Substitutions in a minibinder against a Eubacteriales eL8/eL30/eS12/Gadd45 domain protein

Target sequence: MTEETASKVAGFLGLCTRAGQLISGQEACVGAIRGGQASLAFLDEGASENTRKRLKDACRSHNVPLYGMPPGRIGRAVGKDGRMAVCIASGSMAQRLVELLQAEISMNQESPVLHPTEK

Starting binder sequence: QSLEEEFDELYDDVEDRLDDLPDSEEGKKIKKEFRETIDDAKDYFEEAKKSGDADFPNQAQIIMEALNVVRSKIAAAQ

Predicted complex (target, then binder):
Amino acid sequence: MTEETASKVAGFLGLCTRAGQLISGQEACVGAIRGGQASLAFLDEGASENTRKRLKDACRSHNVPLYGMPPGRIGRAVGKDGRMAVCIASGSMAQRLVELLQAEISMNQESPVLHPTEK
Amino acid sequence: QSLEEEFDELYDDVEDRLDDLPDSEEGKKIKKEFRETIDDAKDYFEEAKKSGDADFPNQAQIIMEALNVVRSKIAAAQ
């Protein structure tokens, strides 16, 4: 993810938080993804292998796109320093953010941590 | 018509609905919470517009969806 894209995403994560559409924390995110309540996830690139594996496995199993963010950006964006994992509640904000990310990544030839079709 | 006109109309509609919430302790909490949200949405809209990014239409749509979510939450609180 480019720095420009990361800045846009960080802004939108803040907005999702204020609109009550953000779910934060590894356990909460995995539960929401498994329950069909979240449809987009983000992971700090500095996250531990265990955190990465758990979130990646849940996203893969439920076809939820997962994107990596530069270290520290998620925590600053959501006002919780050190937060490694967040996801966006299923709905119109998540859908449009996925569309934006897919367009940005295609143009910049970036790869997500887990693309929905990477099973 | 234009994305700016659409945003302004949606913003004004949401602000009016927010102001119509009852003057109770619950209504005051909801007004404060969502006032901050719509203020941030306006700031992000203006920043995206100033950037001149070709991606502005997509960014504007996400920001307007946040206002739609707020409007739905206001309706549910009534």

The target is a ribosomal protein eL8/eL30/eS12/Gadd45 domain-containing protein from Eubacteriales. Its mostly helical site has a nonpolar centre of Phe12, Leu15, Met93, Leu97 and Leu100, bordered by Lys8, Arg18, Gln21, Ser92, Arg96 and Glu104. The 78-residue binder meets it with helix 2, helix 3 and the loop between them.

All structures and outcomes here are computed predictions about the interface, not measurements. Each variant makes substitutions in the current lead, the best binder so far, and these carry forward only if the variant takes over as lead.

1. In binder helix 3, Gln61 hydrogen-bonds to target Arg96, Ile63 rests on Leu15, Glu65 bonds with Ser92 and Arg96, and Lys73 grazes Ala19 to Gln21. Do Gln61→Arg, Ile63→Asn, Glu65→Lys and Lys73→Val strengthen or weaken the complex? Result: They greatly weaken it in the prediction. No reliable binding arrangement emerges. Positive charges near target Arg96 and a polar group against Leu15 are plausible causes, though their effects cannot be separated.

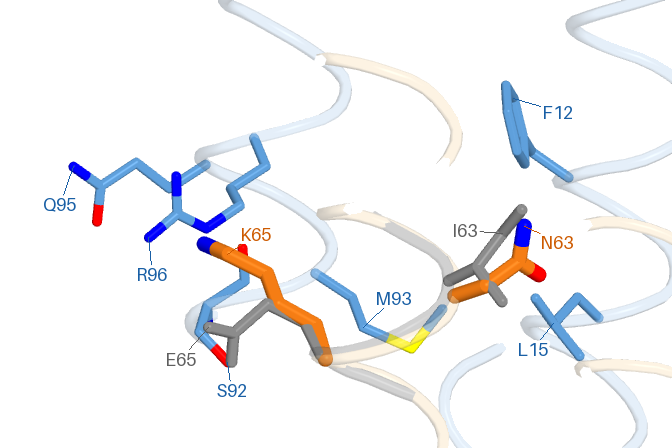
Glu65→Lys and Ile63→Asn overlaid on the earlier pose near target Leu15, Ser92 and Arg96, with old side chains gray, new ones orange and target residues blue. The close-ups each come from a single predicted structure, whose polar contacts are dashed; the discussion ignores those that don't recur across predictions.

2. Tyr44, in binder helix 2, lies against target Gly11 and Leu15 and hydrogen-bonds to the Gly11 backbone. Does Tyr44→Leu improve binding? Result: Yes, predicted binding improves greatly, and this becomes the current lead. Leucine touches the same residues without the hydrogen bond, and binder Asp40 now reaches target Leu15. A compact nonpolar side chain probably fits this stretch of helix better than a long aromatic one.

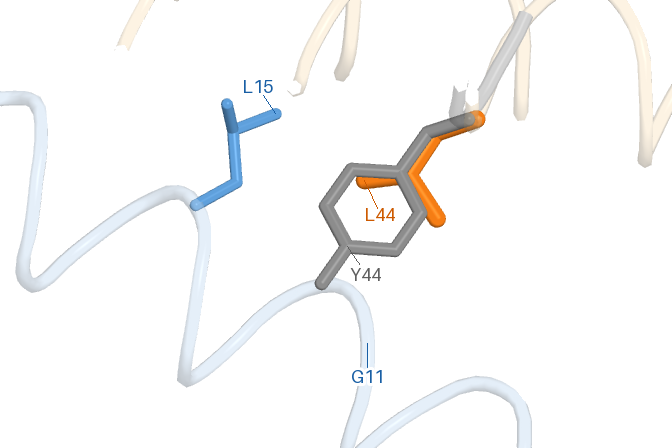
Tyr44→Leu beside target Gly11 and Leu15.

3. Asn58, in binder helix 3, only brushes target Leu100. Would the Asn58→Ile variant be a stronger or a weaker candidate? Result: Stronger, the prediction suggests, and it becomes the current lead. Ile58 and binder Asp55 both settle against target Leu100. The added nonpolar contact seems to outweigh losses elsewhere, including the bonds from binder Glu65 to target Ser92 and Arg96.

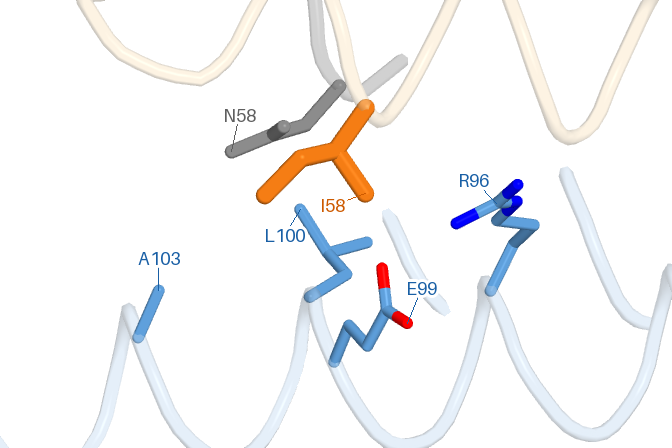
Asn58→Ile near target Arg96, Glu99, Leu100 and Ala103.

4. Binder Phe34 in helix 2 skims target Arg18, and loop residue Asp53 forms a salt bridge with Lys8. In helix 3, Gln59 meets target Phe12, while Ala66 sits against Leu15 and Met93. What do Phe34→Tyr, Asp53→His, Gln59→Met and Ala66→Gln mean for target engagement? Result: Much weaker engagement is predicted. The binder cannot be placed with confidence. Glutamine may be too large and polar for alanine's niche, and removing the loop's negative charge could contribute.

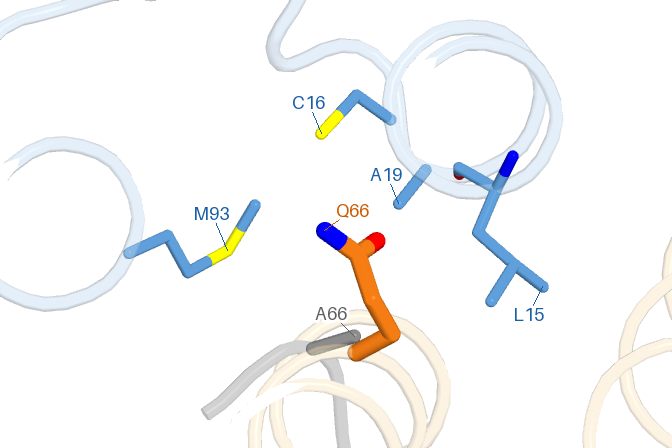
Ala66→Gln among target Leu15, Cys16, Ala19 and Met93.

5. Binder Asp40 in helix 2 touches target Leu15 and pairs with Arg18. In helix 3, Glu65 contacts target Ser92 and Met93, and Val69 contacts Gln21. Are Asp40→Leu, Glu65→Asp and Val69→Ile predicted to strengthen or weaken binding? Result: Predicted to strengthen it, making this the current lead. Leu40 covers target Gly14 and Leu15, Asp65 restores the Ser92 hydrogen bond and Arg96 salt bridge, and Ile69 extends to Met93. Wider nonpolar coverage and a better-placed acid may both help, but neither is tested alone.

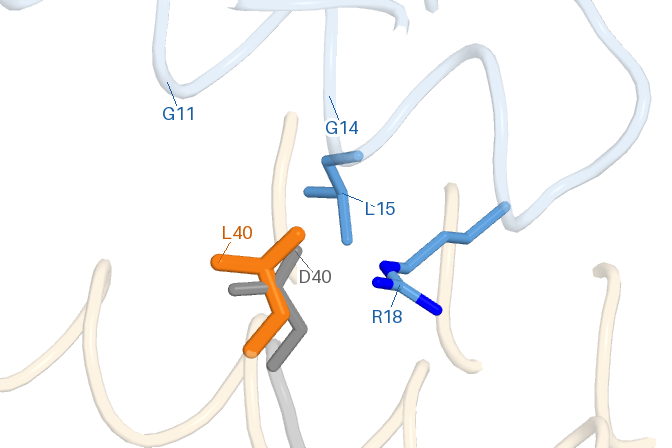
Asp40→Leu beside target Gly11, Gly14, Leu15 and Arg18.

6. Binder loop residue Asp53 pairs with target Lys8 but also lies near the like-charged Glu104. Does Asp53→Ser favour binding or disfavour it? Result: Neither, it seems, as predicted binding is about the same. Serine hardly reaches target Lys8. Losing an attraction and a repulsion together may leave little net change.

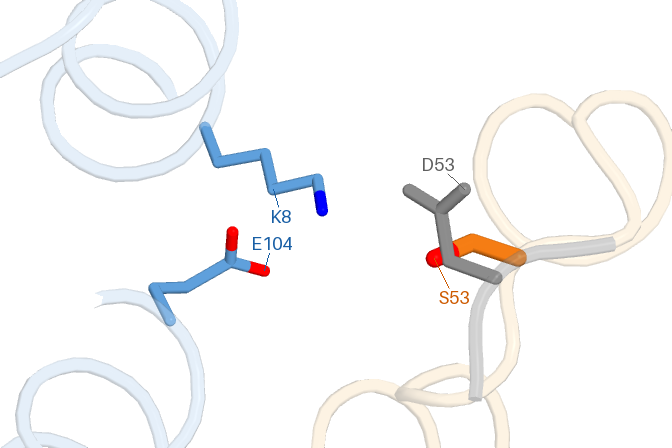
Asp53→Ser near target Lys8 and Glu104.

7. In binder helix 3, Gln59 contacts target Lys8, Phe12 and Leu100; Ile62 nestles among Phe12, Arg96, Leu97 and Leu100; and Ile69 meets Gln21 and Met93. Do Gln59→Asn, Ile62→Met and Ile69→Leu strengthen or weaken the complex? Result: They sharply weaken the modelled complex. Asn59 retains only target Phe12, Met62 trades Leu100 for Met93, and Leu69 loses Met93. Each substitution is chemically mild, which suggests that length and branching matter along this helix.

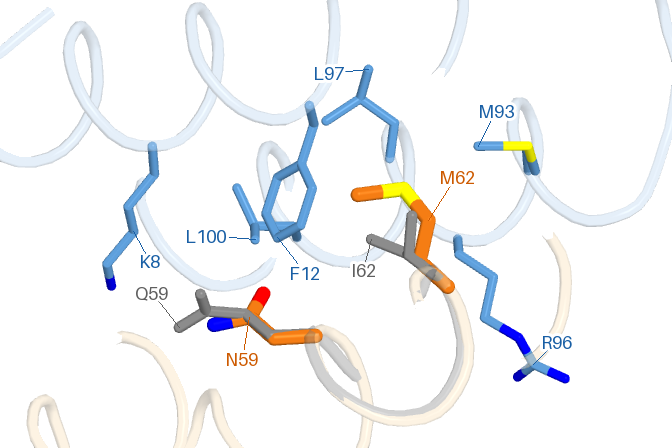
Ile62→Met and Gln59→Asn near target Lys8, Phe12, Met93 and Leu100.

8. Binder Ile62 occupies the centre of the site, against target Phe12, Arg96, Leu97 and Leu100. Does Ile62→Trp improve binding? Result: No, it makes predicted binding far worse. Tryptophan reaches target Leu15, Cys16 and Met93 and hydrogen-bonds to the Met93 backbone, but leaves Leu100. Binder Leu44 also loses target Phe12, and Gln61 loses its hydrogen bond to Arg96. The bulky ring probably makes its new contacts at the expense of the surrounding fit.

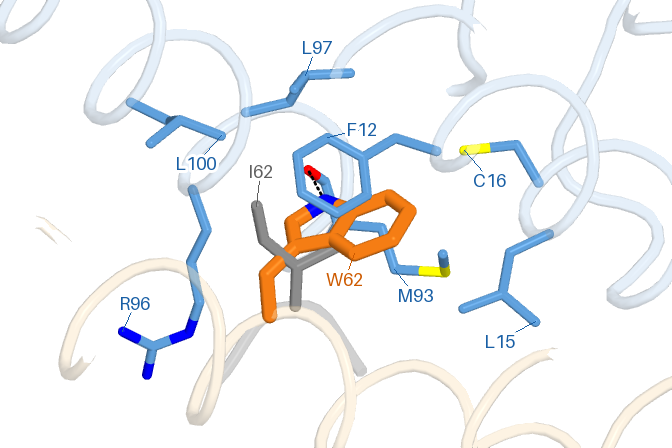
Ile62→Trp among target Phe12, Leu15, Met93, Leu97 and Leu100.

9. Along binder helix 3, Ile58 touches target Arg96, Glu99 and Leu100; Gln59 touches Lys8, Phe12 and Leu100; Ile69 touches Gln21 and Met93; and Lys73 hydrogen-bonds to the Ala19 backbone. Would Ile58→Gln, Gln59→Leu, Ile69→Thr and Lys73→Ile make a stronger or a weaker candidate? Result: Much weaker, as modelled. The binder sits differently, with Leu59 on target Met93 and Leu97, and Thr69 at Arg18. Rearranging the helix's polar and nonpolar pattern may spoil its original alignment.

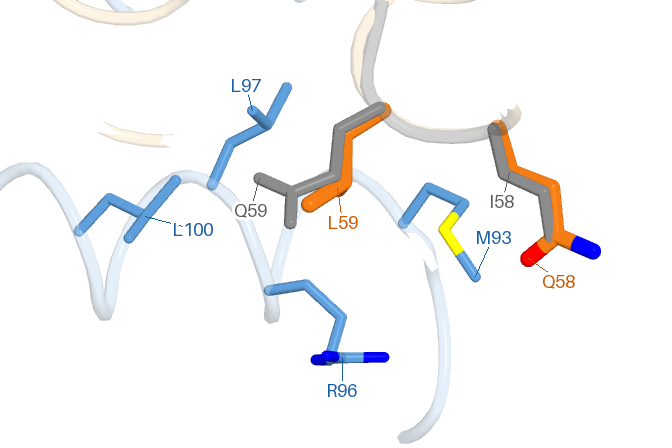
Gln59→Leu and Ile58→Gln near target Met93, Arg96, Leu97 and Leu100, with the earlier binder overlaid on the variant's pose.

10. Binder Gln61, in helix 3, leans on target Arg96 and hydrogen-bonds to it. What does Gln61→Ser mean for target engagement? Result: Probably no change in predicted engagement. Serine still touches target Arg96 without the hydrogen bond, so that bond appears to contribute little.

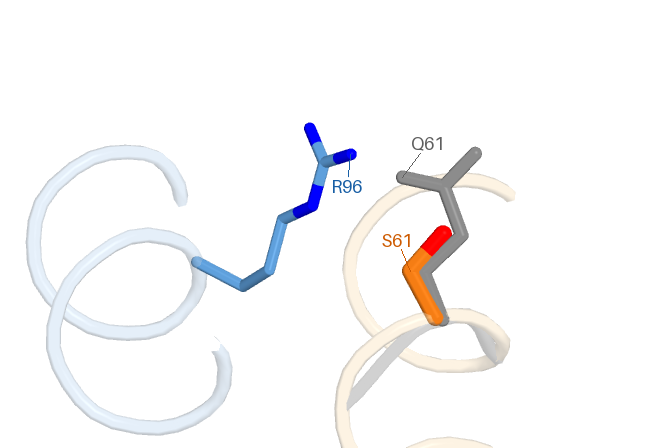
Gln61→Ser beside target Arg96.

11. Binder Glu36 in helix 2 and Asp53 in the loop form salt bridges with target Arg18 and Lys8, respectively. In helix 3, Gln61 bonds to target Arg96, and Ile63 lies on Phe12 and Leu15. Are Glu36→Phe, Asp53→Phe, Gln61→Val and Ile63→Thr predicted to strengthen or weaken binding? Result: Predicted to weaken it greatly. Both salt bridges go, Thr63 scarcely reaches target Phe12 and Leu15, and binder Asp65 loses its bond to target Ser92. Since positions 53 and 61 tolerate serine, poorer packing at 63 is a reasonable suspect, though the losses may be cumulative.

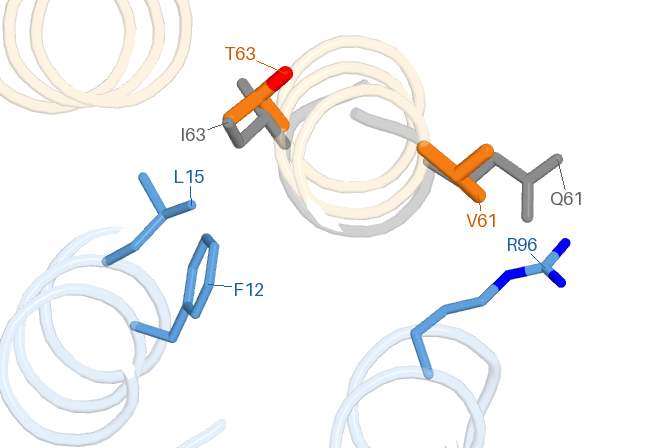
Ile63→Thr and Gln61→Val near target Phe12, Leu15 and Arg96.

12. Binder Ala41 in helix 2 grazes target Leu15. In helix 3, Ile58, Gln61 and Ile62 all contact target Arg96, and the isoleucines also cover Leu100. Do Ala41→Leu, Ile58→Arg, Gln61→Arg and Ile62→Arg favour binding or disfavour it? Result: They strongly disfavour it in the prediction. No dependable placement is found. The arginines would likely repel target Arg96 and bury charge in the nonpolar centre.

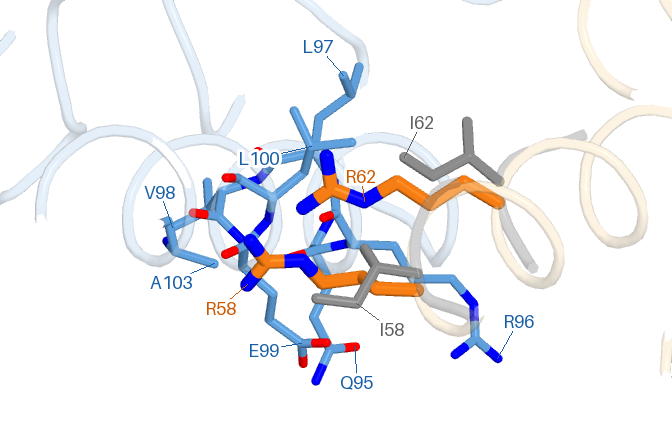
Ile62→Arg and Ile58→Arg overlaid on the earlier pose near target Arg96, Leu97, Glu99 and Leu100.

13. Binder Ile58, in helix 3, rests against target Arg96, Glu99 and Leu100. Does Ile58→Met strengthen or weaken the complex? Result: It does neither appreciably, as computed. Methionine drops target Glu99 but keeps Arg96 and Leu100, suggesting that another nonpolar side chain can do the same job.

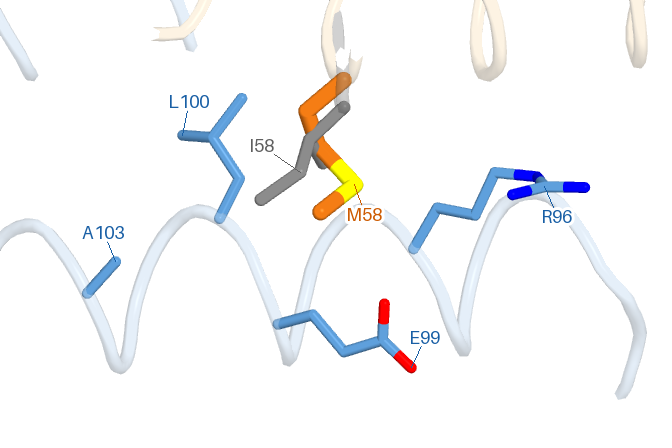
Ile58→Met near target Arg96, Glu99, Leu100 and Ala103.

14. Binder Leu40 covers target Gly14 and Leu15, Ile58 meets Arg96, Glu99 and Leu100, and Ile69 meets Gln21 and Met93. Do Leu40→Ile, Ile58→Leu and Ile69→Gln improve binding? Result: No, they make predicted binding worse. Ile40 shifts to target Arg18, Gln69 hydrogen-bonds to Gln21 but leaves Met93, and binder Lys73 loses its bond to target Ala19. Leu58 keeps the same partners, so positions 40 and 69 are the likelier causes.

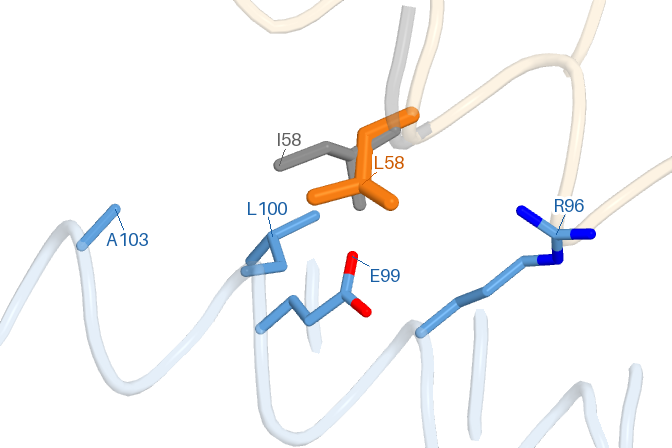
Ile58→Leu near target Arg96, Glu99, Leu100 and Ala103.

15. Binder loop residue Ala54 makes no lasting target contact. In helix 3, Gln61 bonds to target Arg96, Ala66 touches Leu15 and Met93, and Ile69 touches Gln21 and Met93. Would Ala54→Tyr, Gln61→Asn, Ala66→Met and Ile69→Asp make a stronger or a weaker candidate? Result: Far weaker, the prediction suggests. The binder changes position, putting Tyr54 on target Arg76 and Met66 on Met93 and Leu97, while Asn61 and Asp69 find no steady partners. Bulk at 66 and charge at 69 may dislodge the helix.

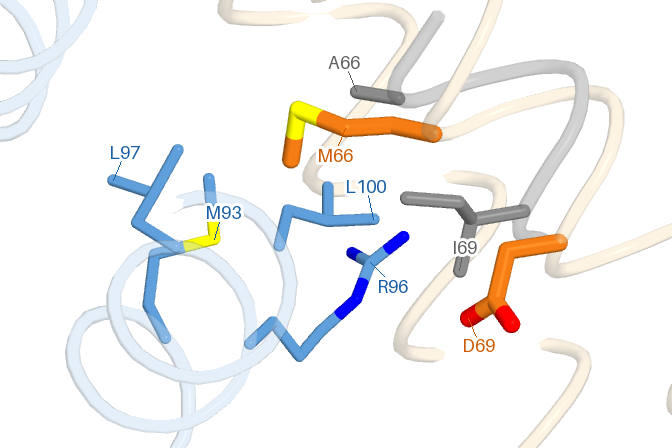
Ala66→Met and Ile69→Asp with target Met93, Arg96, Leu97 and Leu100, the earlier binder overlaid on the variant's pose.

16. Binder Ile58, Gln59, Gln61 and Ile62 together present helix 3 to the target patch around Phe12, Arg96 and Leu100. What do Ile58→Val, Gln59→Trp, Gln61→Trp and Ile62→Tyr mean for target engagement? Result: Much weaker engagement is expected. The modelled placement is too uncertain to read contacts from. The aromatic rings probably overcrowd the patch, consistent with tryptophan alone at 62.

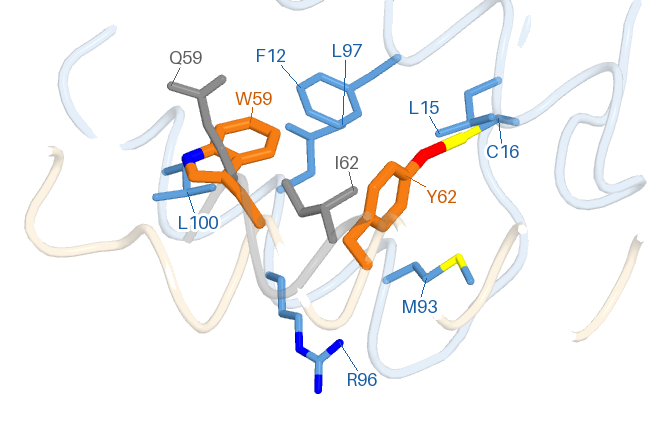
Ile62→Tyr and Gln59→Trp near target Phe12, Leu15, Met93 and Leu100.

17. Binder Glu36, in helix 2, forms a salt bridge with target Arg18. Is Glu36→Ala predicted to strengthen or weaken binding? Result: Neither; predicted binding stays about the same. Alanine makes only glancing contact with target Arg18. The bridge may be worth little because water competes for charges at the rim of an interface.

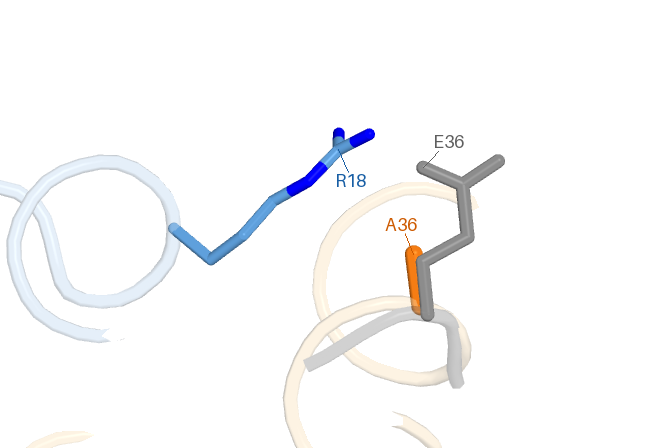
Glu36→Ala beside target Arg18.

18. Binder Glu6 in helix 1 and Ile30 in helix 2 have no steady target partners. Thr37 in helix 2 touches target Arg18 and hydrogen-bonds to its backbone, while loop residue Asp55 pairs with target Lys8 close to Glu104. Do Glu6→Gln, Ile30→Leu, Thr37→Val and Asp55→Thr favour binding or disfavour it? Result: They favour it in the prediction, and this becomes the current lead. Val37 lies against target Arg18 and Ala19, and Thr55 touches Leu100 and hydrogen-bonds to Glu104. Binder Gln6 and Leu30 stay off the interface. Replacing a repulsion with a hydrogen bond may outweigh the lost salt bridges of binder positions 36 and 55, though no substitution is isolated.

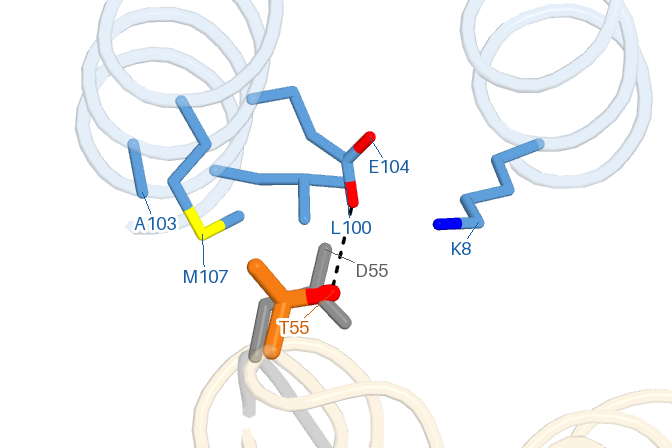
Asp55→Thr near target Lys8, Leu100, Glu104 and Met107.

19. Binder Ala41, in helix 2, just reaches target Leu15. Does Ala41→Phe strengthen or weaken the complex? Result: It weakens the predicted complex. Phenylalanine lands on target Leu15 and Arg18, but binder Leu40 loses its hold on Gly14, Leu15 and Arg18. The ring appears to displace a useful neighbour.

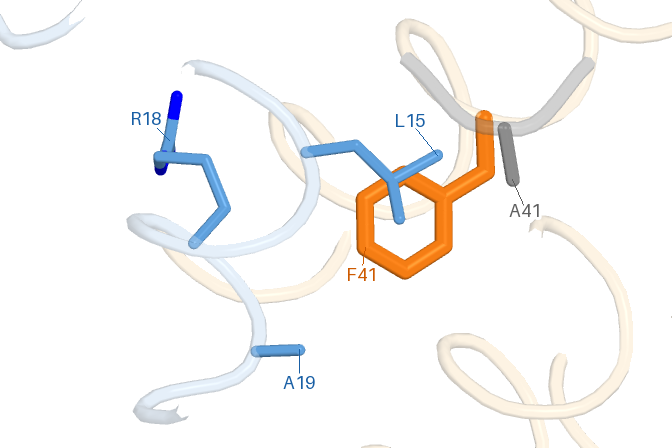
Ala41→Phe beside target Leu15, Arg18 and Ala19.

The best design overall is variant 18, with a confidently modelled interface and far better predicted binding than the start. It carries Glu6→Gln, Ile30→Leu, Thr37→Val, Asp40→Leu, Tyr44→Leu, Asp55→Thr, Asn58→Ile, Glu65→Asp and Val69→Ile.

Final binder sequence: QSLEEQFDELYDDVEDRLDDLPDSEEGKKLKKEFREVIDLAKDLFEEAKKSGDATFPIQAQIIMDALNIVRSKIAAAQ

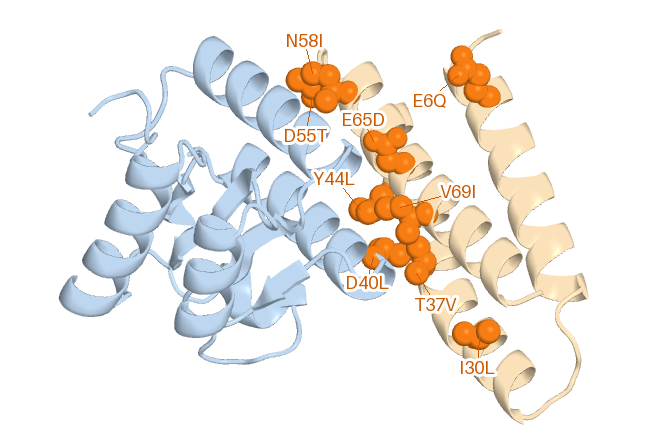
The final complex, with the target pale blue, the binder pale orange and side chains that differ from the start as orange spheres.

What does this target want from a binder? The predictions favour medium-sized aliphatic side chains over its nonpolar centre. The clearest evidence is for binder Leu44 against target Gly11 and Leu15, and isoleucine or methionine at 58 against Leu100. They also favour keeping binder Ile62 among target Phe12, Leu97 and Leu100. Support for binder Val37, Leu40, Ile63, Ile69, a small Ala66 and a retained Gln59 comes only from combined substitutions.

At the rim, the favoured design pairs binder Asp65 with target Ser92 and Arg96, and binder Thr55 with target Glu104, though neither is tested alone. The polar bonds of binder Glu36, Asp53 and Gln61 each appear individually dispensable. The predictions argue against large aromatic rings at binder positions 41 and 62, even when they add contacts. Less directly, they argue against positive charge near target Arg96, bulk at binder position 66, and polar replacements for the isoleucines of helix 3.